Scientist: The target is the anaerobic ribonucleoside-triphosphate reductase-activating protein, and the binder is a helical minibinder of 82 residues.

Target sequence: MSKTHRPKRRPLNPAPGEWKAEDWSRGKIADYKPFNFVDGEGVRCSIYVSGCLFACPGCYNKAIQNFNYGVPYTDELEEQILMDLGESYCQGLTLLGGEPMLNTPILLPLVQKMRQRYGDTKDVWMWSGYTFEELLQETPDKLELLKLSDVLVDGRYEQDKRDLTLRFRGSSNQRIIDIQQSLKENKVVLWNDGRNE

Starting binder: MDEEYQFEYFMKIVKNPEPLKELLEAIKKRLKRFPPEEAEEAEELIERIENSTDEEEAIELLGQLLFDYQRLREKYRERRRR

This is the structural model for those sequences.
């Protein structure tokens, strides 16, 4: 074994409910982008929360894995996001960063308030290292956030499956899932299925 | 790669004066947070979009504007205020 090399890393695989967002969230975000057009369909309000436990090899932003990275999520920022979501050019809210499902203390209230103000006129996209199937077995906070969302890009980033030609995904194991249709049918239904064309 | 997706959406915005106007105004407001010399190219893009009669040109300019705005944000990421 080489003396100077770190061992190969793999994404960590939590048992169901092992990682509770209330234990890990520090209410920090790495960024908020009011006019994002690359993280979902249309022009997006994108919030990048800080903190992730999956430790995926090749992660694009290792600093964002730290739950204390960035700035505090404040009531003032939350109101700015909610106002931005109301603009007619905005299609919806994108939840990104480290791991959104480990920051439900801030993201679940945000999405709930968005739904109270705008109903279903704005959508919610989310990237998560959890798979859809794992989320169905997760804590109530994560499941509620999933139920309020429209599109899930699921799965750990896997560096050996990296494919730069993929839309919205970094590696070929990830899926783009129509959350509401998948919940309705009790099985994974991919977003924008080619059968409609 | 992702250009065809955004082309159709940007076309919807460009063809609808109210969303385009709101987006450009929102960007103009936020550009004031940067040094004027750094924001000049983005403000010129805004004027070109506002004056364009070619929808495909406006879409390309809008994409460039949004890309340039994100680069400016990263370059001048807001530091903690006292």
């Amino acid at each position: 074994m080489s003396k100077t090399h770190r061992p190969k890393r793999r994404p960590l695989n939590p048992a169901p409910g092992e990682w509770k967002a209330e234990d890990w969230s520090r209410g920090k975000i790495a960024d908020y982008k009011p006019f994002n057009f690359v993280d979902g369909e249309g022009v997006r309000c994108s919030i990048y929360v800080s903190g992730c436990l999956f430790a995926c090899p090749g992660c694009y932003n290792k600093a964002i894995q730290n739950f204390n990275y960035g700035v505090p999520y404040t009531d003032e920022l939350e109101e700015q996001i909610l106002m931005d979501l109301g603009e007619s050019y905005c299609q919806g809210l994108t939840l990104l960063g480290g791991e959104p499902m480990l920051n439900t203390p801030i993201l679940l209230p945000l999405v709930q308030k968005m739904r109270q103000r705008y109903g279903d006129t704005k959508d919610v996209w989310m990237w998560s290292g959890y798979t859809f199937e794992e989320l169905l077995q997760e804590t109530p906070d994560k499941l509620e956030l999933l139920k309020l969302s429209d599109v899930l890009v699921d799965g750990r980033y896997e560096q050996d499956k990296r494919d730069l030609t993929l839309r919205f995904r970094g590696s070929s194991n990830q899926r783009i899932i129509d959350i509401q249709q998948s919940l309705k049918e009790n099985k994974v239904v991919l977003w924008n299925d080619g059968r409609n064309e | 790669m992702d250009e065809e997706y955004q082309f159709e959406y940007f076309m919807k915005i460009v063809k609808n004066p109210e969303p385009l106007k709101e987006l450009l105004e929102a960007i103009k407001k936020r550009l004031k947070r940067f040094p004027p010399e750094e924001a000049e190219e983005a403000e010129e893009l805004i004027e070109r979009i506002e004056n364009s009669t070619d929808e495909e040109e406006a879409i390309e300019l809008l994409g460039q504007l949004l890309f340039d705005y994100q680069r400016l944000r990263e370059k001048y990421r807001e530091r903690r205020r006292r």

What is the site like?

Colleague: It is mostly loops. The target's F35, F37 and Y89 form an aromatic patch that meets binder helices 1, 2 and 4, with the target's D31, D84 and R167 around it. Every structure and outcome we discuss is computed, not measured.

Scientist: Each round changes the best design so far, which we call the reference. What does Y5D do in helix 1?

Colleague: It scores far above the starting design and becomes the reference. The tyrosine packs on the target's R167 and W191 and hydrogen-bonds to N192. The aspartate instead forms salt bridges with the target's R167 and R195, and binder E8 also gains one with R195. Pairing with these arginines probably outweighs both the lost packing and the like charge of the target's nearby D193.

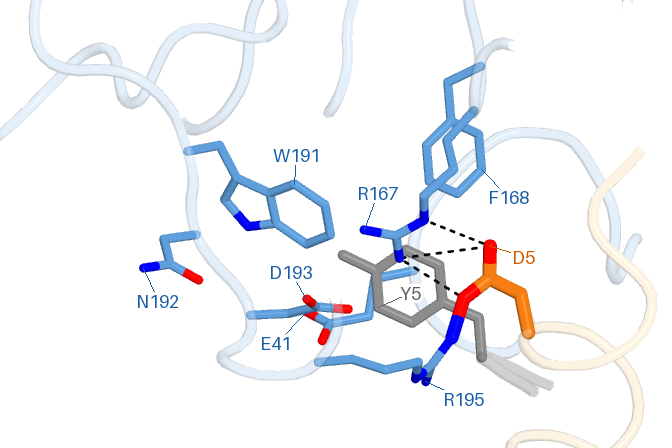
Y5D beside the target's R167, W191, D193 and R195, with the old side chain gray, the new one orange and target residues blue. In every panel, a dashed line is a polar contact in that particular model; the text follows the consensus of the predictions, so the two can differ.

Scientist: And Y69F, in helix 4?

Colleague: That scores far below the reference. Either ring packs on the target's F35, so the local contacts don't explain the drop. Elsewhere, binder E8 loses its bridge to the target's R195, and binder Y9 leaves the target's F37.

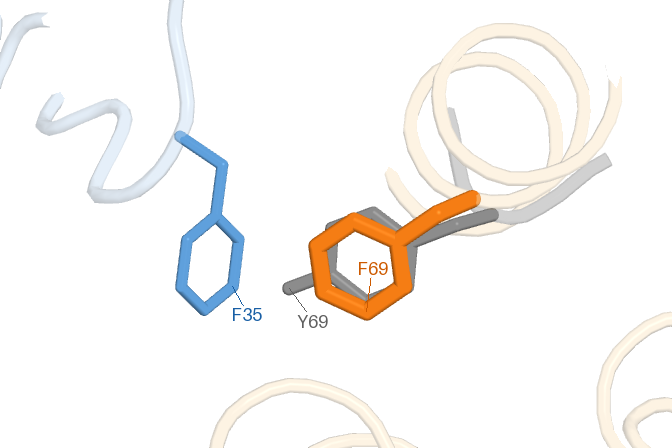
Y69F beside the target's F35.

Scientist: How does P19V fare in helix 2?

Colleague: It scores far below the reference. Valine packs on the target's S88 and Y89 as proline does, but binder I13 loses the target's V43 and Y89, and binder Y9 loses F37. Proline's rigid ring may help position the neighboring helix.

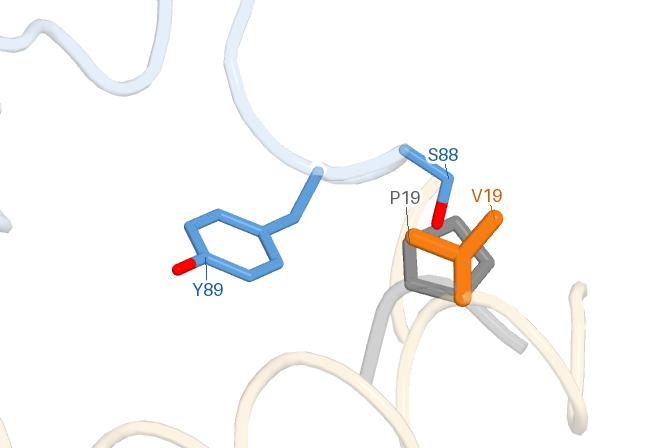
P19V with the target's S88 and Y89.

Scientist: What about D5S+Y9V+L66F, in helices 1 and 4?

Colleague: Together they score far below the reference. Serine trades the salt bridges at position 5 for a hydrogen bond to the target's R195. Valine keeps the target's F37 and G42 but loses E41, while phenylalanine packs on the target's F35 and F37 as leucine does. The lost charge pairing is a plausible cause, though no substitution is isolated.

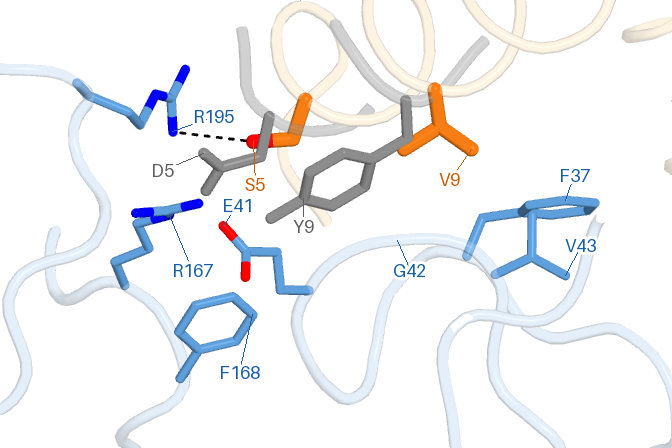
Y9V and D5S near the target's F37, E41, G42, R167 and R195.

Scientist: What happens with F10V in helix 1?

Colleague: The design scores far below the reference, and its placement on the target becomes uncertain. Binder F10 rests against the target's F37, and valine is probably too short to replace that ring.

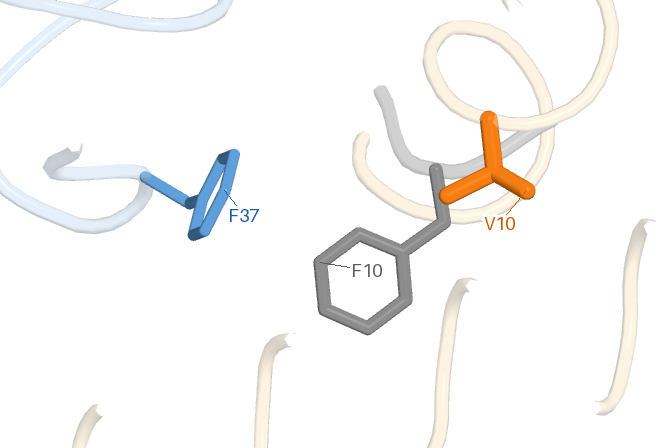
F10V beside the target's F37.

Scientist: And Y9F, one residue earlier?

Colleague: It scores far below the reference. Tyrosine lies across the target's F37, E41 and G42, whereas phenylalanine touches G42 and V43. Binder E8 also loses the target's R195, and binder L66 loses F35. The hydroxyl may help seat the ring against this partly polar loop, although it shows no hydrogen bond in the reference.

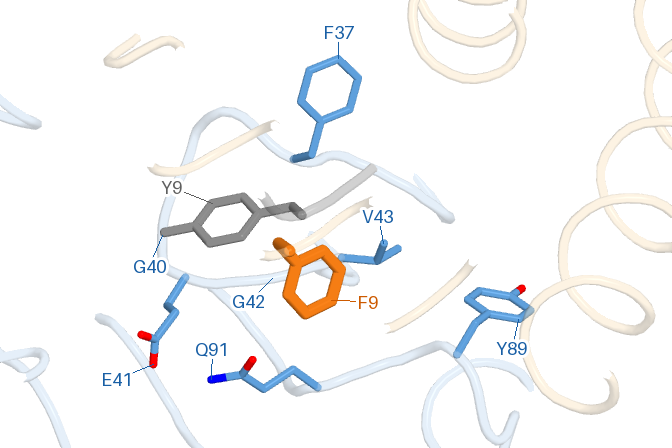
Y9F among the target's F37, E41, G42 and V43.

Scientist: What does E22D do in helix 2?

Colleague: This one scores above the reference and replaces it, so Y5D and E22D both carry forward. The shorter acid still hydrogen-bonds to the target's S88, packs on Y89 and sits near the like-charged E87. It loses a bond to the target's S88 backbone, and binder P19 stops packing on S88. These contacts offer no clear reason for the gain.

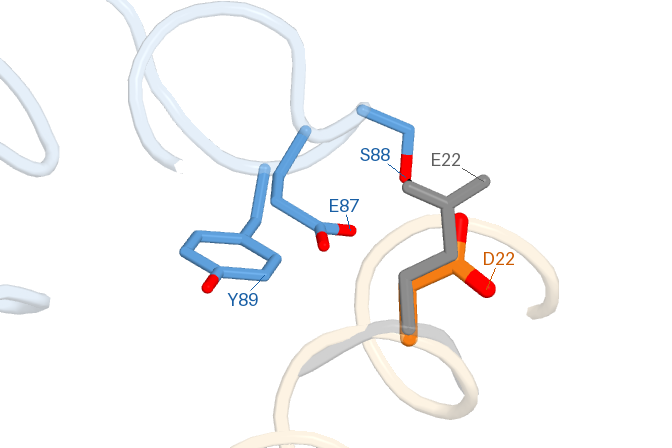
E22D beside the target's E87, S88 and Y89.

Scientist: How about P19I+A26D+R30K, all in helix 2?

Colleague: They score far below the reference, with no reliable docking arrangement. In the reference, binder P19 touches the target's Y89, binder A26 fits against F35 and Y89, and binder R30 packs on P34 and F35 while pairing with D84. Pressing an aspartate against aromatic rings is probably costly, but any of the substitutions could contribute.

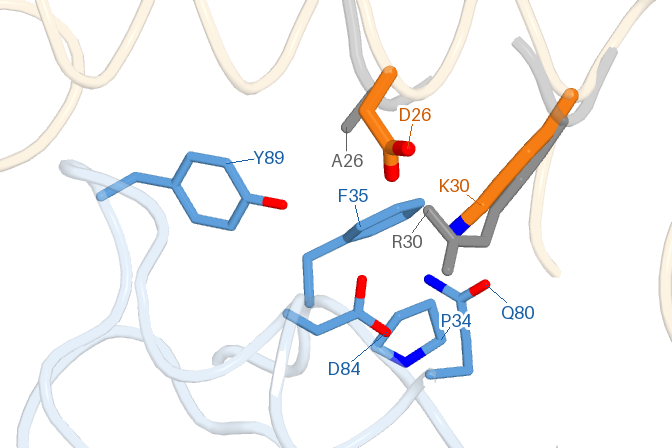
R30K and A26D laid onto the earlier design's pose, near the target's P34, F35, D84 and Y89.

Scientist: What of D2E+E8R in helix 1, together with R77Q in the loop after helix 4?

Colleague: The set scores about level with the reference, which stays. Position 2 loses its contacts with the target's R167 and R195. Position 8 swaps a bridge to the target's R195 for one to D193, at the price of facing both arginines. Glutamine 77 keeps only a hydrogen bond to the target's D31, where arginine has a salt bridge and a bond to the A30 backbone. These peripheral charges seem adaptable, or their effects cancel.

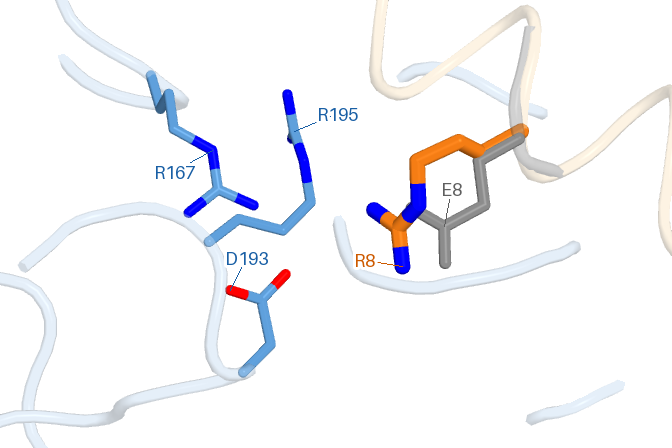
E8R among the target's R167, D193 and R195.

Scientist: And E4M+Y9H+L23Y, across helices 1 and 2?

Colleague: That combination scores far below the reference. Methionine gives up the salt bridge from position 4 to the target's R195. Histidine keeps the partners of binder Y9 and adds a bond to the target's G42 backbone. Tyrosine 23 touches the target's F35, F37 and Y89 as leucine does, but binder I13 loses Y89 and binder L66 loses F35. The larger ring may crowd the patch, though the causes can't be separated.

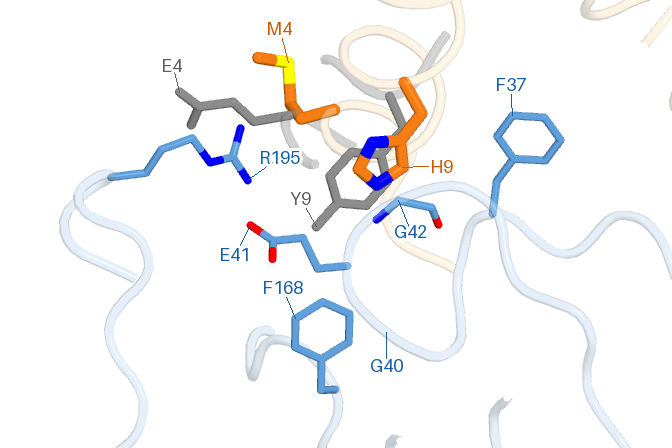
Y9H and E4M near the target's F37, E41, G42 and R195.

Scientist: What does Y9K do alone?

Colleague: It scores below the reference. Lysine hydrogen-bonds to the target's backbone at F37, G40 and G42, but stops packing on E41, and binder E4 loses its bridge to the target's R195. The new bonds apparently don't make up for losing tyrosine's broad ring.

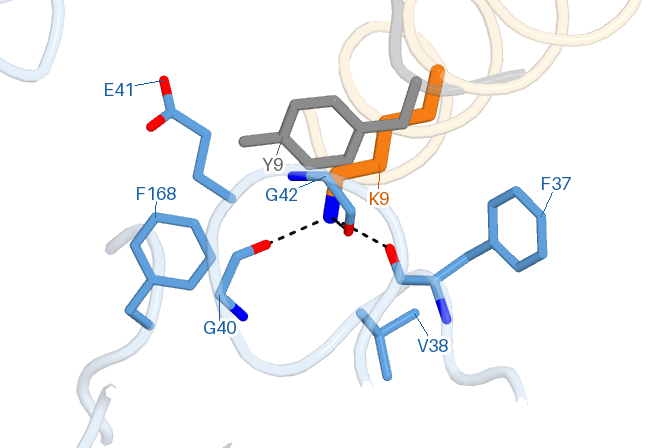
Y9K beside the target's F37, G40, E41 and G42.

Scientist: How does F7Y+Y69F+R81Y fare, spanning helix 1, helix 4 and the end loop?

Colleague: It scores above the reference, and all three substitutions carry forward. Position 7 has no stable target contact with either ring, and position 69 still packs on the target's F35. Binder R81 only grazes the target's Y69, whereas Y81 packs on the target's D31, Y32, V71 and L77 and hydrogen-bonds to D31 and the Y32 backbone. Binder R80 also takes over from binder R77 in bridging to the target's D31. The new tyrosine site is the likeliest source of the gain, since Y69F alone does poorly, but R81Y isn't isolated.

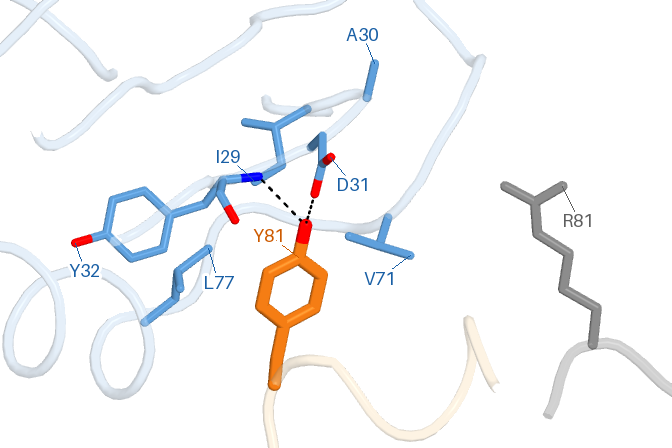
R81Y near the target's D31, Y32, V71 and L77, with the old binder laid onto the new pose.

Scientist: And F34Y, in the loop after helix 2?

Colleague: It scores about the same as the reference, which is kept. Neither ring makes lasting contact with the target, so the added hydroxyl probably has little to act on.

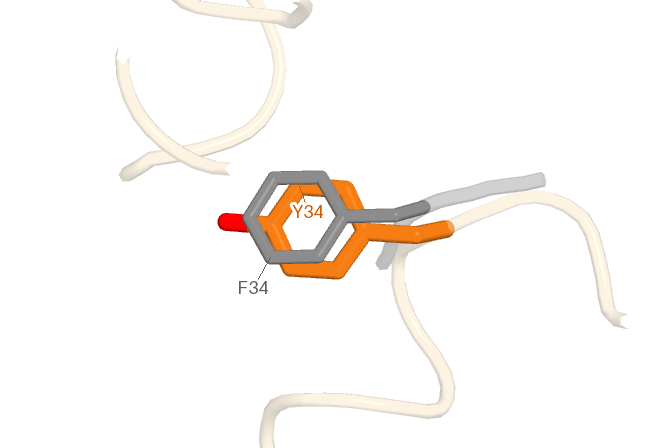
F34Y, with no target residue close enough to draw.

Scientist: What about E4S in helix 1?

Colleague: It scores roughly even with the reference and isn't adopted. In this reference, binder E4 only brushes the target's R195, and serine does likewise, so its charge seems dispensable.

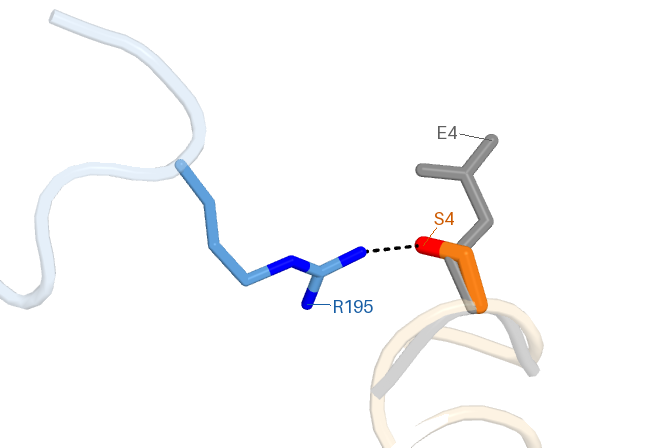
E4S near the target's R195.

Scientist: What comes of Y9K+P19V+G63V, in helices 1, 2 and 4?

Colleague: The design scores below the reference, and the binder shifts on the target. Lysine leaves the target's F37, keeps E41 and G42, and hydrogen-bonds to Q91. Valine 19 keeps proline's partners, and valine 63 reaches the target's F37, which glycine doesn't. Binder I13 loses the target's F37, and binder E8 loses R195. Y9K and P19V each do poorly alone, so the effect of G63V remains unclear.

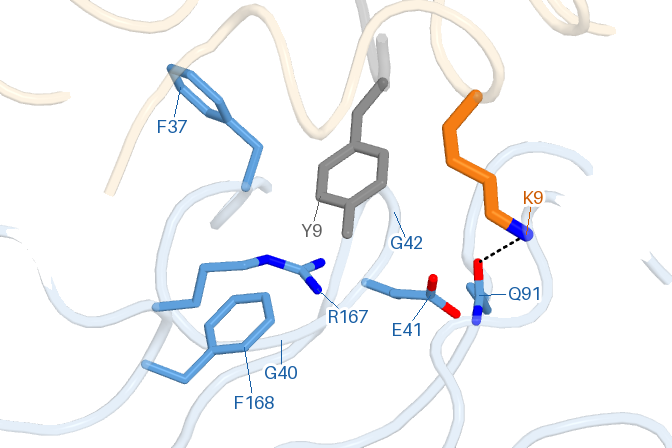
Y9K near the target's F37, E41, G42 and Q91.

Scientist: And E3Y+E4S+E25D, in helices 1 and 2?

Colleague: They score on a par with the reference, which stands. Positions 3 and 25 have no consistent target contact before or after. Serine 4 now hydrogen-bonds to the target's R195, with no evident benefit at this edge.

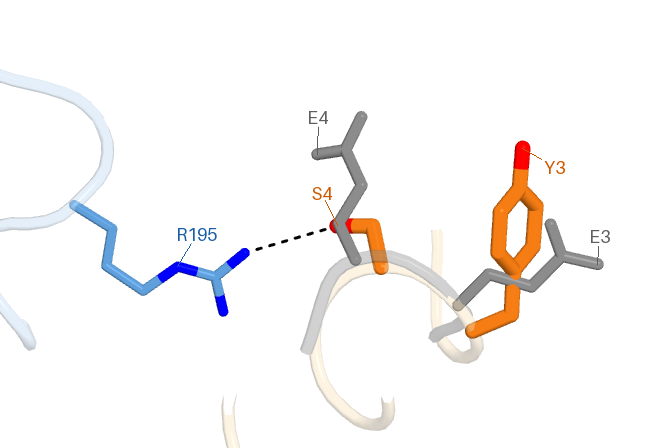
E4S and E3Y near the target's R195.

Scientist: How does E8Q+L23F+Y81L fare, in helix 1, helix 2 and the end loop?

Colleague: It scores far below the reference. Neutral glutamine loses the salt bridge to the target's R195. Phenylalanine keeps leucine's aromatic partners, but binder L66 loses the target's F35, as it does in the L23Y combination. Leucine 81 touches only the target's V71, giving up tyrosine's hydrogen bonds and wider packing. That fits a useful role for binder Y81, though the other substitutions may share the blame.

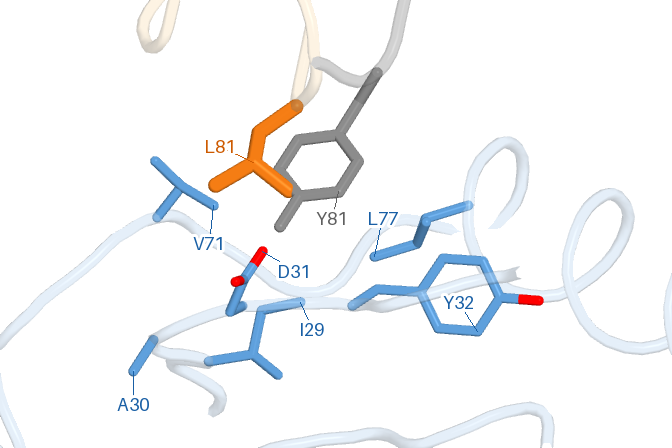
Y81L near the target's D31, Y32, V71 and L77.

Scientist: Which design comes out best overall?

Colleague: The one with Y5D+F7Y+E22D+Y69F+R81Y. It scores far above the start, and its interface is predicted with confidence.

Final binder: MDEEDQYEYFMKIVKNPEPLKDLLEAIKKRLKRFPPEEAEEAEELIERIENSTDEEEAIELLGQLLFDFQRLREKYRERRYR

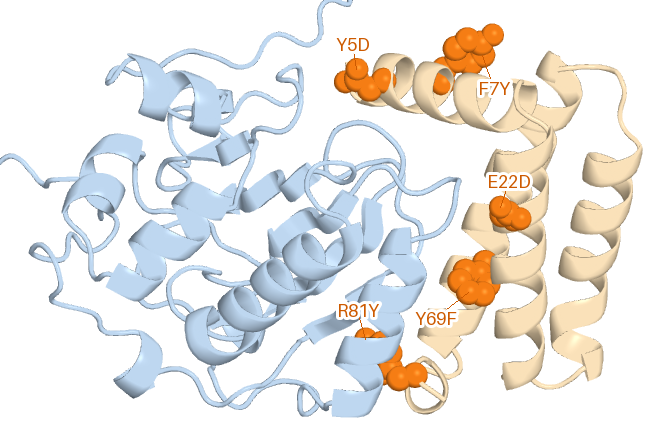
The whole final complex, with the target pale blue, the binder pale orange and side chains that differ from the start as orange spheres.

Scientist: So what does this target want from a binder?

Colleague: The predictions favor close hydrophobic packing on the target's F35, F37 and Y89, supplied by binder F10, I13, L23, A26, I27, L66 and F69. They favor tyrosine at binder position 9, against the target's loop from F37 to G42, and proline at 19.

Around that core, they favor aspartate at binder position 5, facing the target's R167 and R195, and aspartate over glutamate at 22. Binder R30 pairs with the target's D84, and binder R73 and R80 with D31. Tyrosine at 81 appears to suit the pocket by the target's D31 and Y32, offering both a ring and hydrogen bonds.

The predictions argue against shrinking binder F10, replacing Y9 or P19, or making Y69F alone. Larger rings at 23 and an acid at 26 also look risky, though that evidence comes only from combinations. Binder positions 3, 4, 25 and 34 seem to tolerate the substitutions tried, with no predicted gain in binding.